# Sequence Changes in a Minibinder Against an HPt Domain-Containing Protein

The target is an HPt domain-containing protein from Psychrosphaera, with this sequence: MTIAALQSIDGLDLKTGLTNCMDDEQLYKDVISMFVIQLDQDIPMVRQFYNTQDWIGLGKACHGIKGAAASVGAHIVQDASAELEKAGKENNGDVINSQFEQYIVLLESFKAQISAAI

The starting binder is a 76-residue minibinder: NEKIEARKFILAVLKELIKALREGESIEKFEALLAKFVELIEELEEEEEDDEEHERFVDFVKAIADMLKRMIKARQ

Every structure and every binding outcome reported here is computed; none has been measured.

## 1. L11A, F60L, I64F and R70I

The variant carrying L11A, F60L, I64F and R70I shows a predicted affinity loss against the starting design. L11, in the binder's helix 1, packs against the target's C21, M22 and L27; A11 keeps only M22. In helix 3, L60 retains N20 and S71 but gives up C21, while F64 holds V31 and adds S71. I70 still touches Q38 but cannot form R70's salt bridge with D42. The smaller side chain at 11 and the missing charge at 70 probably both contribute, though their shares cannot be separated. The running best is unchanged.

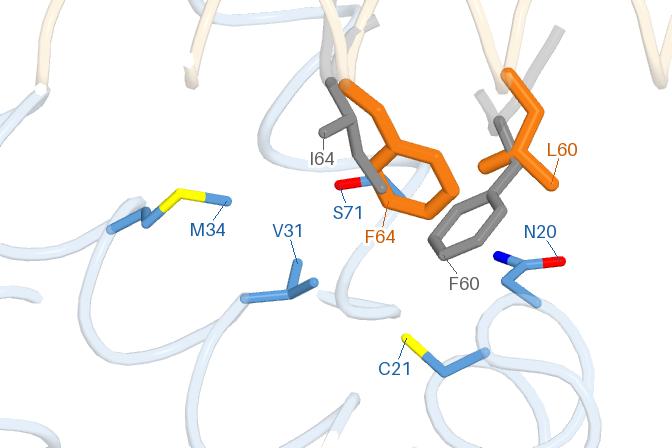
Close-up of F60L and I64F, with target residues N20, C21, V31, M34 and S71; the old side chain is gray, the new one orange and the target blue. Only one of the repeated predictions is pictured each time, with dashes for its possible hydrogen bonds; the text goes by what most predictions agree on, which may be fewer bonds.

## 2. E52P

Our model estimates that E52P does not change binding. E52 lies in helix 3 of the binder, ahead of the stretch that meets the target, and neither the glutamate nor the proline makes a lasting contact there. That distance likely explains the result. The running best stays the starting design.

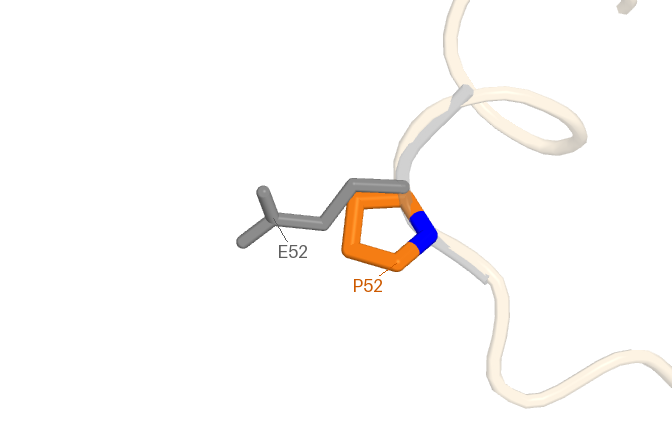
Close-up of E52P, where no target residue is close enough to be drawn.

## 3. L11I, I64L, M71I and A74S

Probably, the combination of L11I, I64L, M71I and A74S leaves the binder holding the target just as tightly as the running best. I11 keeps the target's L27 but loses C21 and M22. In helix 3, L64 still packs on V31, and I71 on M34 and I37. S74 gains a hydrogen bond to Q41, which A74 only grazes. K8 and R70 lose their packing on M22 and Q38. The new polar contact may offset some of the lost packing. The candidate is not carried forward.

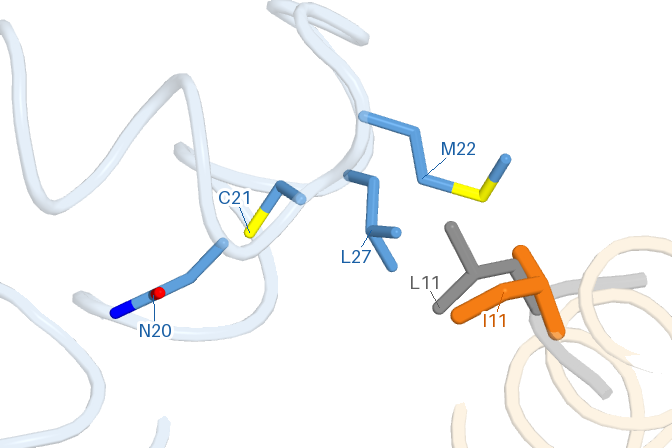
Close-up of L11I, with target residues N20, C21, M22 and L27.

## 4. L11E

According to the prediction, L11E makes the binder worse at holding the target. This single mutation isolates position 11 in helix 1. E11 stays near the target's M22 but loses C21 and L27, and the neighboring K8 and K15 lose packing on M22 and L27. A charged side chain is probably a poor substitute for leucine against such largely nonpolar neighbors. The running best remains the starting design.

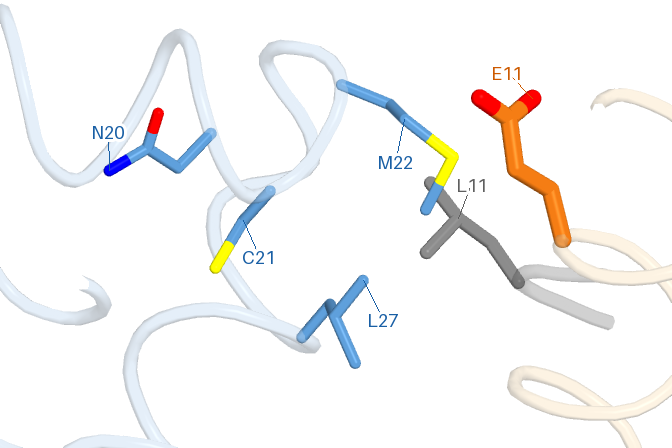
Close-up of L11E, with target residues N20, C21, M22 and L27.

## 5. R22K, I64M, L68V and R70H

The variant with R22K, I64M, L68V and R70H shows a predicted affinity gain. In helix 1, K22 preserves R22's salt bridge with the target's D30. In helix 3, M64 still packs on V31, while V68 makes only slight contact with M34, where L68 packed more fully. H70 exchanges R70's salt bridge with D42 for a hydrogen bond, and adds packing on Q41 and a hydrogen bond from its own backbone to Q41. The extra contacts around H70 may help, but the four mutations are not separated. All four are carried forward in the new running best.

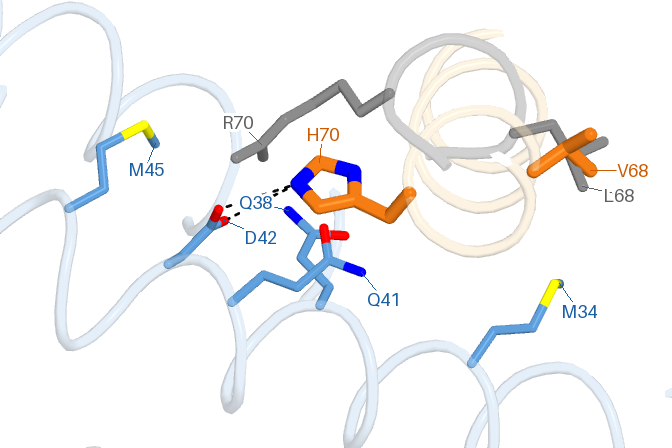
Close-up of R70H and L68V, with target residues M34, Q38, Q41, D42 and M45.

## 6. K8Q, K15L, F60L and K73T

Our model estimates that K8Q, K15L, F60L and K73T together greatly diminish binding. In the running best, helix 1 places K8 on the target's M22 and K15 against L27, with a salt bridge to D24. In helix 3, F60 packs on N20, C21 and S71, and K73 lies near Q41. The candidate's placement on the target is too uncertain to read new contacts. Losing K15's positive charge opposite D24 is one plausible cause among several. The running best does not change.

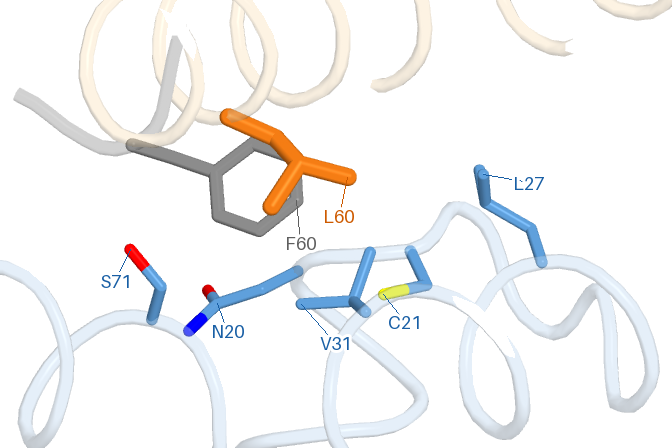
Close-up of F60L, with target residues N20, C21, L27, V31 and S71.

## 7. K8L, F60L, V68H and K73L

Probably, K8L, F60L, V68H and K73L leave the binder holding the target far less tightly. Before the change, K8 in helix 1 packs on the target's M22. In helix 3, F60 covers N20, C21 and S71, V68 sits close to M34, and K73 approaches Q41. The prediction again gives no dependable docked arrangement, so the fate of each contact is unknown. Replacing the aromatic F60 may cost packing, but this set cannot prove it. The earlier running best is kept.

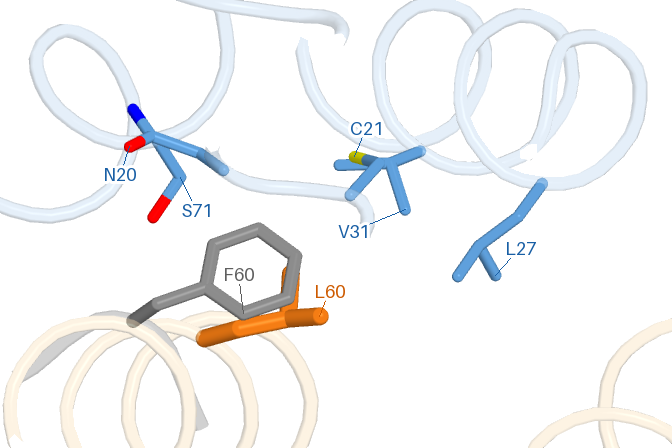
Close-up of F60L, with target residues N20, C21, L27, V31 and S71.

## 8. F60P, M64W, M67I and H70S

According to the prediction, F60P, M64W, M67I and H70S make the binder much worse at holding the target. All four positions are in helix 3 and touch the target in the running best: F60 at N20, C21 and S71; M64 at V31; M67 at V31, M34, F35 and A68; and H70 at Q38, Q41 and D42. No reliable bound structure emerges for the candidate. Proline tends to disrupt helices, so F60P may disturb its neighbors as well as remove an aromatic contact. The running best stands.

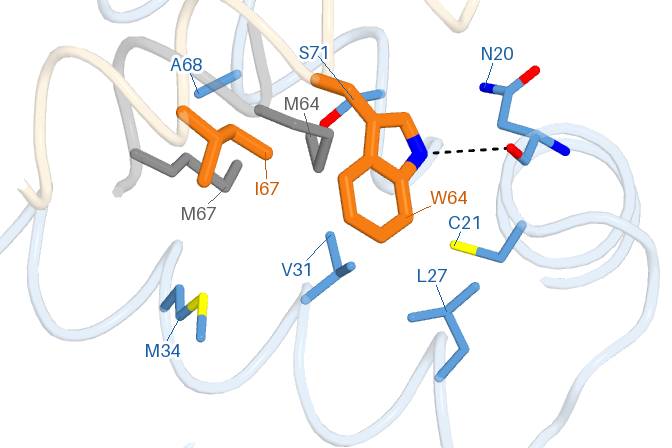
Close-up of M67I and M64W, with target residues N20, C21, L27, V31, M34, A68 and S71.

## 9. A63V

The A63V variant shows predicted affinity parity with the running best. A63, in helix 3, packs against the target's G67, and V63 does the same. Nearby contacts shift: L11 gains C21 while F60 loses it, V68 packs more firmly on M34, and M67 leaves V31. H70 exchanges its backbone hydrogen bond to Q41 for one from its side chain. These small gains and losses appear to balance. The mutation is not adopted.

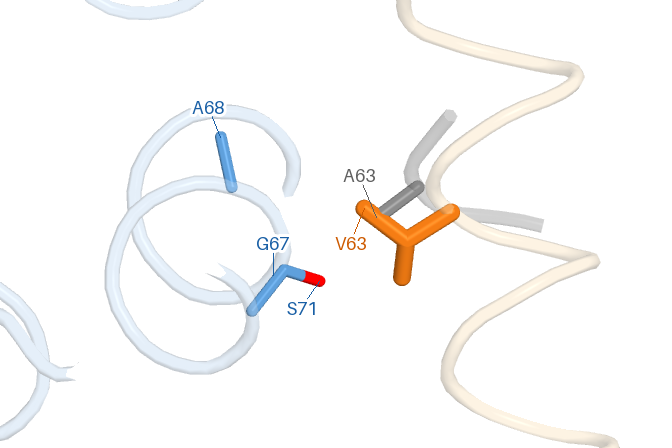
Close-up of A63V, with target residues G67, A68 and S71.

## 10. I4V, K8Q, L14S and A74G

Our model estimates that I4V, K8Q, L14S and A74G together strongly diminish binding. In helix 1, I4 comes near the target's M22, K8 packs on M22, and L14 packs on L27; V4, Q8 and S14 make no lasting contact. In helix 3, G74 stays near Q41 but moves out of reach of I37. Small, polar S14 likely cannot replace leucine's nonpolar contact with L27, although the other mutations may contribute. The running best is retained.

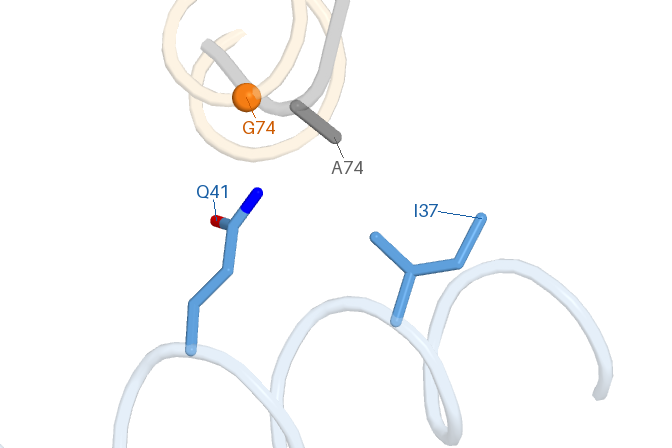
Close-up of A74G, with target residues I37 and Q41.

## 11. I4W, L11Y, K22I and M71Q

Probably, I4W, L11Y, K22I and M71Q leave the binder holding the target less tightly. In helix 1, W4 now packs on the target's M22. Y11 touches C21, M22 and L27, and its side chain hydrogen-bonds to the backbone of N20. I22, however, loses K22's salt bridge with D30, and L14 loses L27. In helix 3, Q71 keeps M71's contacts with M34 and I37. The lost charge pairing at D30 may outweigh the added contacts. The running best is unaltered.

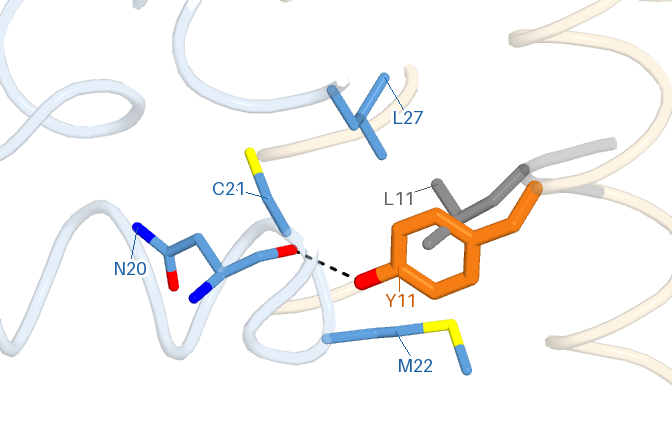
Close-up of L11Y, with target residues N20, C21, M22 and L27.

## 12. E2K

According to the prediction, E2K makes the binder no better or worse at holding the target. Position 2 is near the start of helix 1, and neither side chain has a steady target contact. Reversing the charge probably matters little this far from the interface. The running best keeps E2.

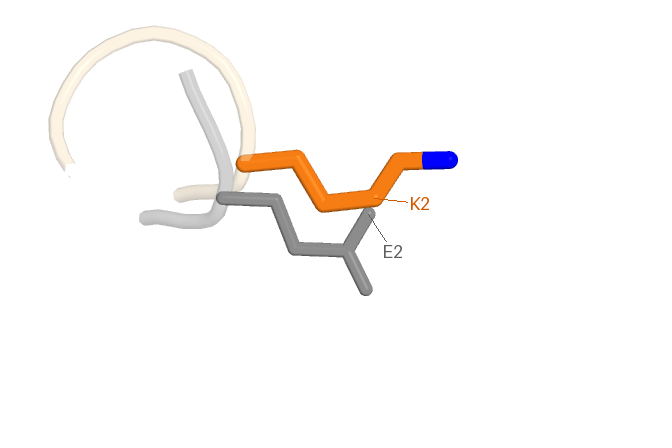
Close-up of E2K, where no target residue is close enough to be drawn.

## 13. N1S, E16Q, E52P and H70R

The variant with N1S, E16Q, E52P and H70R shows predicted affinity parity. Positions 1, 16 and 52 make no lasting contact with the target before or after the change. In helix 3, R70 packs on the target's Q38 and keeps the backbone hydrogen bond to Q41, but loses side-chain packing there. It forms a salt bridge with D42 in place of H70's hydrogen bond. Both side chains can engage the acidic D42, which may explain the similar result. The running best keeps H70.

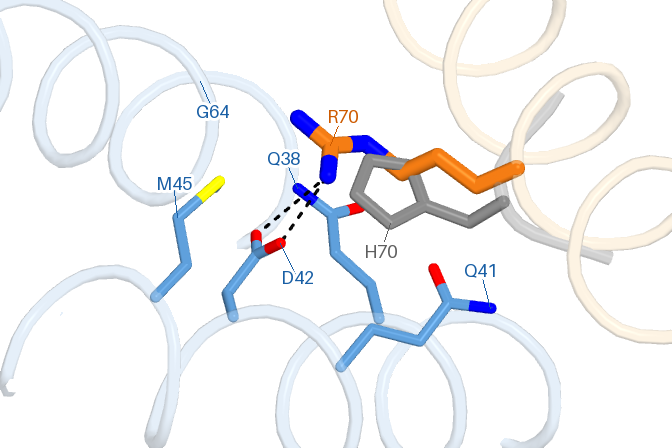
Close-up of H70R, with target residues Q38, Q41, D42, M45 and G64.

## 14. L11V, I18L, K22Q and M71F

Our model estimates that L11V, I18L, K22Q and M71F together diminish binding. In helix 1, V11 keeps the target's M22 but loses L27, and L18 keeps M34 but loses D30. Q22 replaces K22's salt bridge with a hydrogen bond to D30. In helix 3, F71 still packs on M34 and I37, while H70 loses its contacts with Q41. Neutral Q22 probably attracts acidic D30 less than lysine does, but the mutations are not isolated. The running best holds.

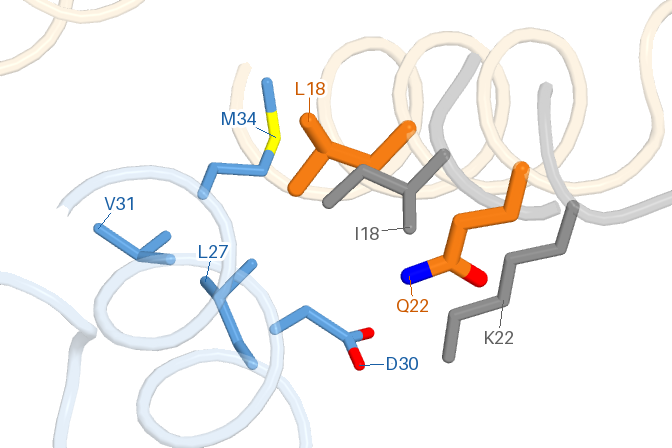
Close-up of I18L and K22Q, with target residues L27, D30, V31 and M34.

## 15. R7V, K22H, F60H and K73L

Probably, R7V, K22H, F60H and K73L leave the binder holding the target far less tightly. In helix 1, V7 gains packing on the target's M22, but H22 has no steady contact with D30. In helix 3, H60 stays on N20 and its side chain hydrogen-bonds to that residue's backbone, yet C21 and S71 are lost. L73 no longer approaches Q41. The more polar ring at 60 is likely a weaker packing partner than phenylalanine. The running best remains in place.

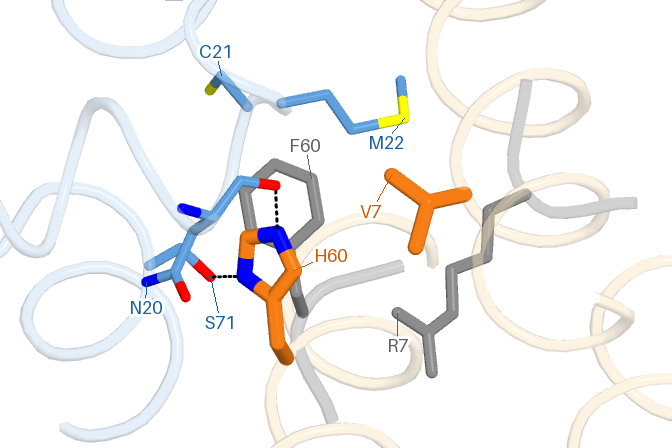
Close-up of F60H and R7V, with target residues N20, C21, M22 and S71.

## 16. V68P

According to the prediction, V68P makes the binder much worse at holding the target. Both V68 and P68, in helix 3, make only slight contact with the target's M34. Elsewhere, L11 gains C21 and M67 loses V31. These modest shifts do not account for so large a loss; proline may instead disrupt the helix that carries the neighboring contacts. The running best keeps V68.

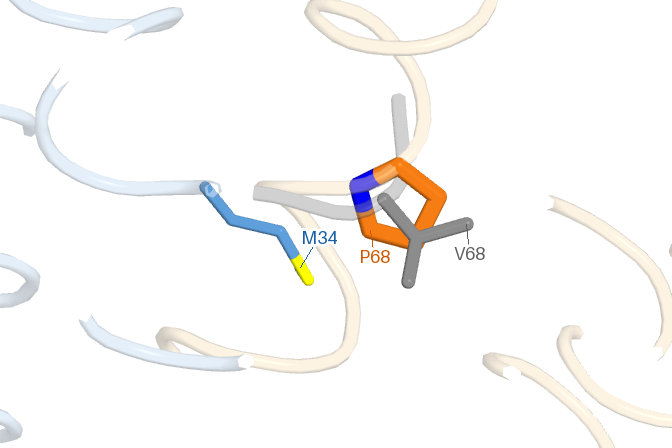
Close-up of V68P, with target residue M34.

## 17. F30L

The F30L variant shows a predicted affinity gain over the running best. F30 is in helix 2 of the binder, and neither phenylalanine nor leucine has a steady target contact. No other contact changes, so the interface does not explain the improvement. F30L is carried forward.

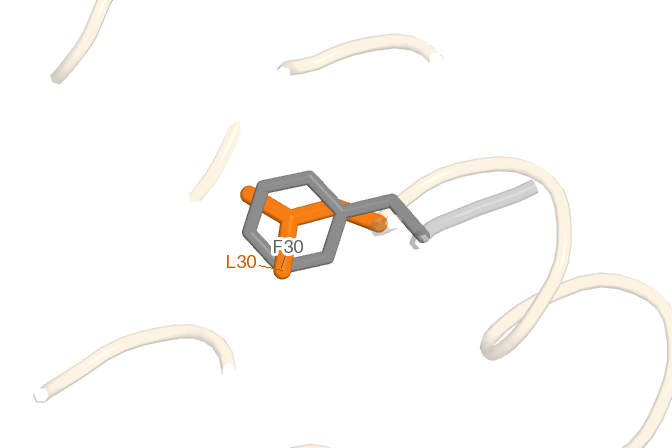
Close-up of F30L, where no target residue is close enough to be drawn.

## What this target wants from a binder

The overall best design combines R22K, F30L, I64M, L68V and R70H: NEKIEARKFILAVLKELIKALKEGESIEKLEALLAKFVELIEELEEEEEDDEEHERFVDFVKAMADMVKHMIKARQ

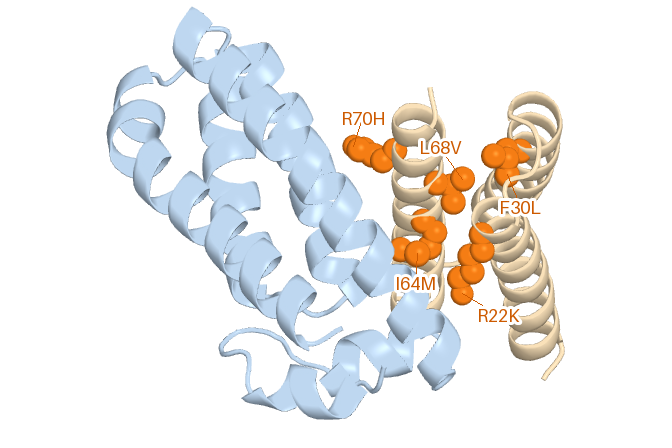
The whole final complex, with the target pale blue, the binder pale orange and the side chains that differ from the start shown as orange spheres.

The predictions favor a two-helix interface. On helix 1, position 11 wants an uncharged, nonpolar side chain facing the target's M22 and L27; L11E alone is predicted to weaken binding. Leucine at 14 and isoleucine at 18 supply further nonpolar packing, though their replacements were tried only in groups. Lysine suits position 15, opposite D24, and either lysine or arginine can pair with D30 from position 22. Uncharged or histidine replacements at 22 appear only in weaker combinations.

On helix 3, phenylalanine is the favored choice at 60, beside N20, C21 and S71. Every set that replaces it is predicted to do worse, but none isolates it. Nonpolar side chains suit positions 64, 67 and 71, which face V31, M34 and I37 among others. Position 70 favors histidine or arginine, both able to engage D42. Position 63 tolerates valine against G67.

The clearest things to avoid are a negative charge at 11 and proline at 68, each tested alone. Proline at 52, away from the contacts, appears harmless. The gain from F30L is a reminder that a position without target contact can still matter in the predictions, even when the contacts offer no reason.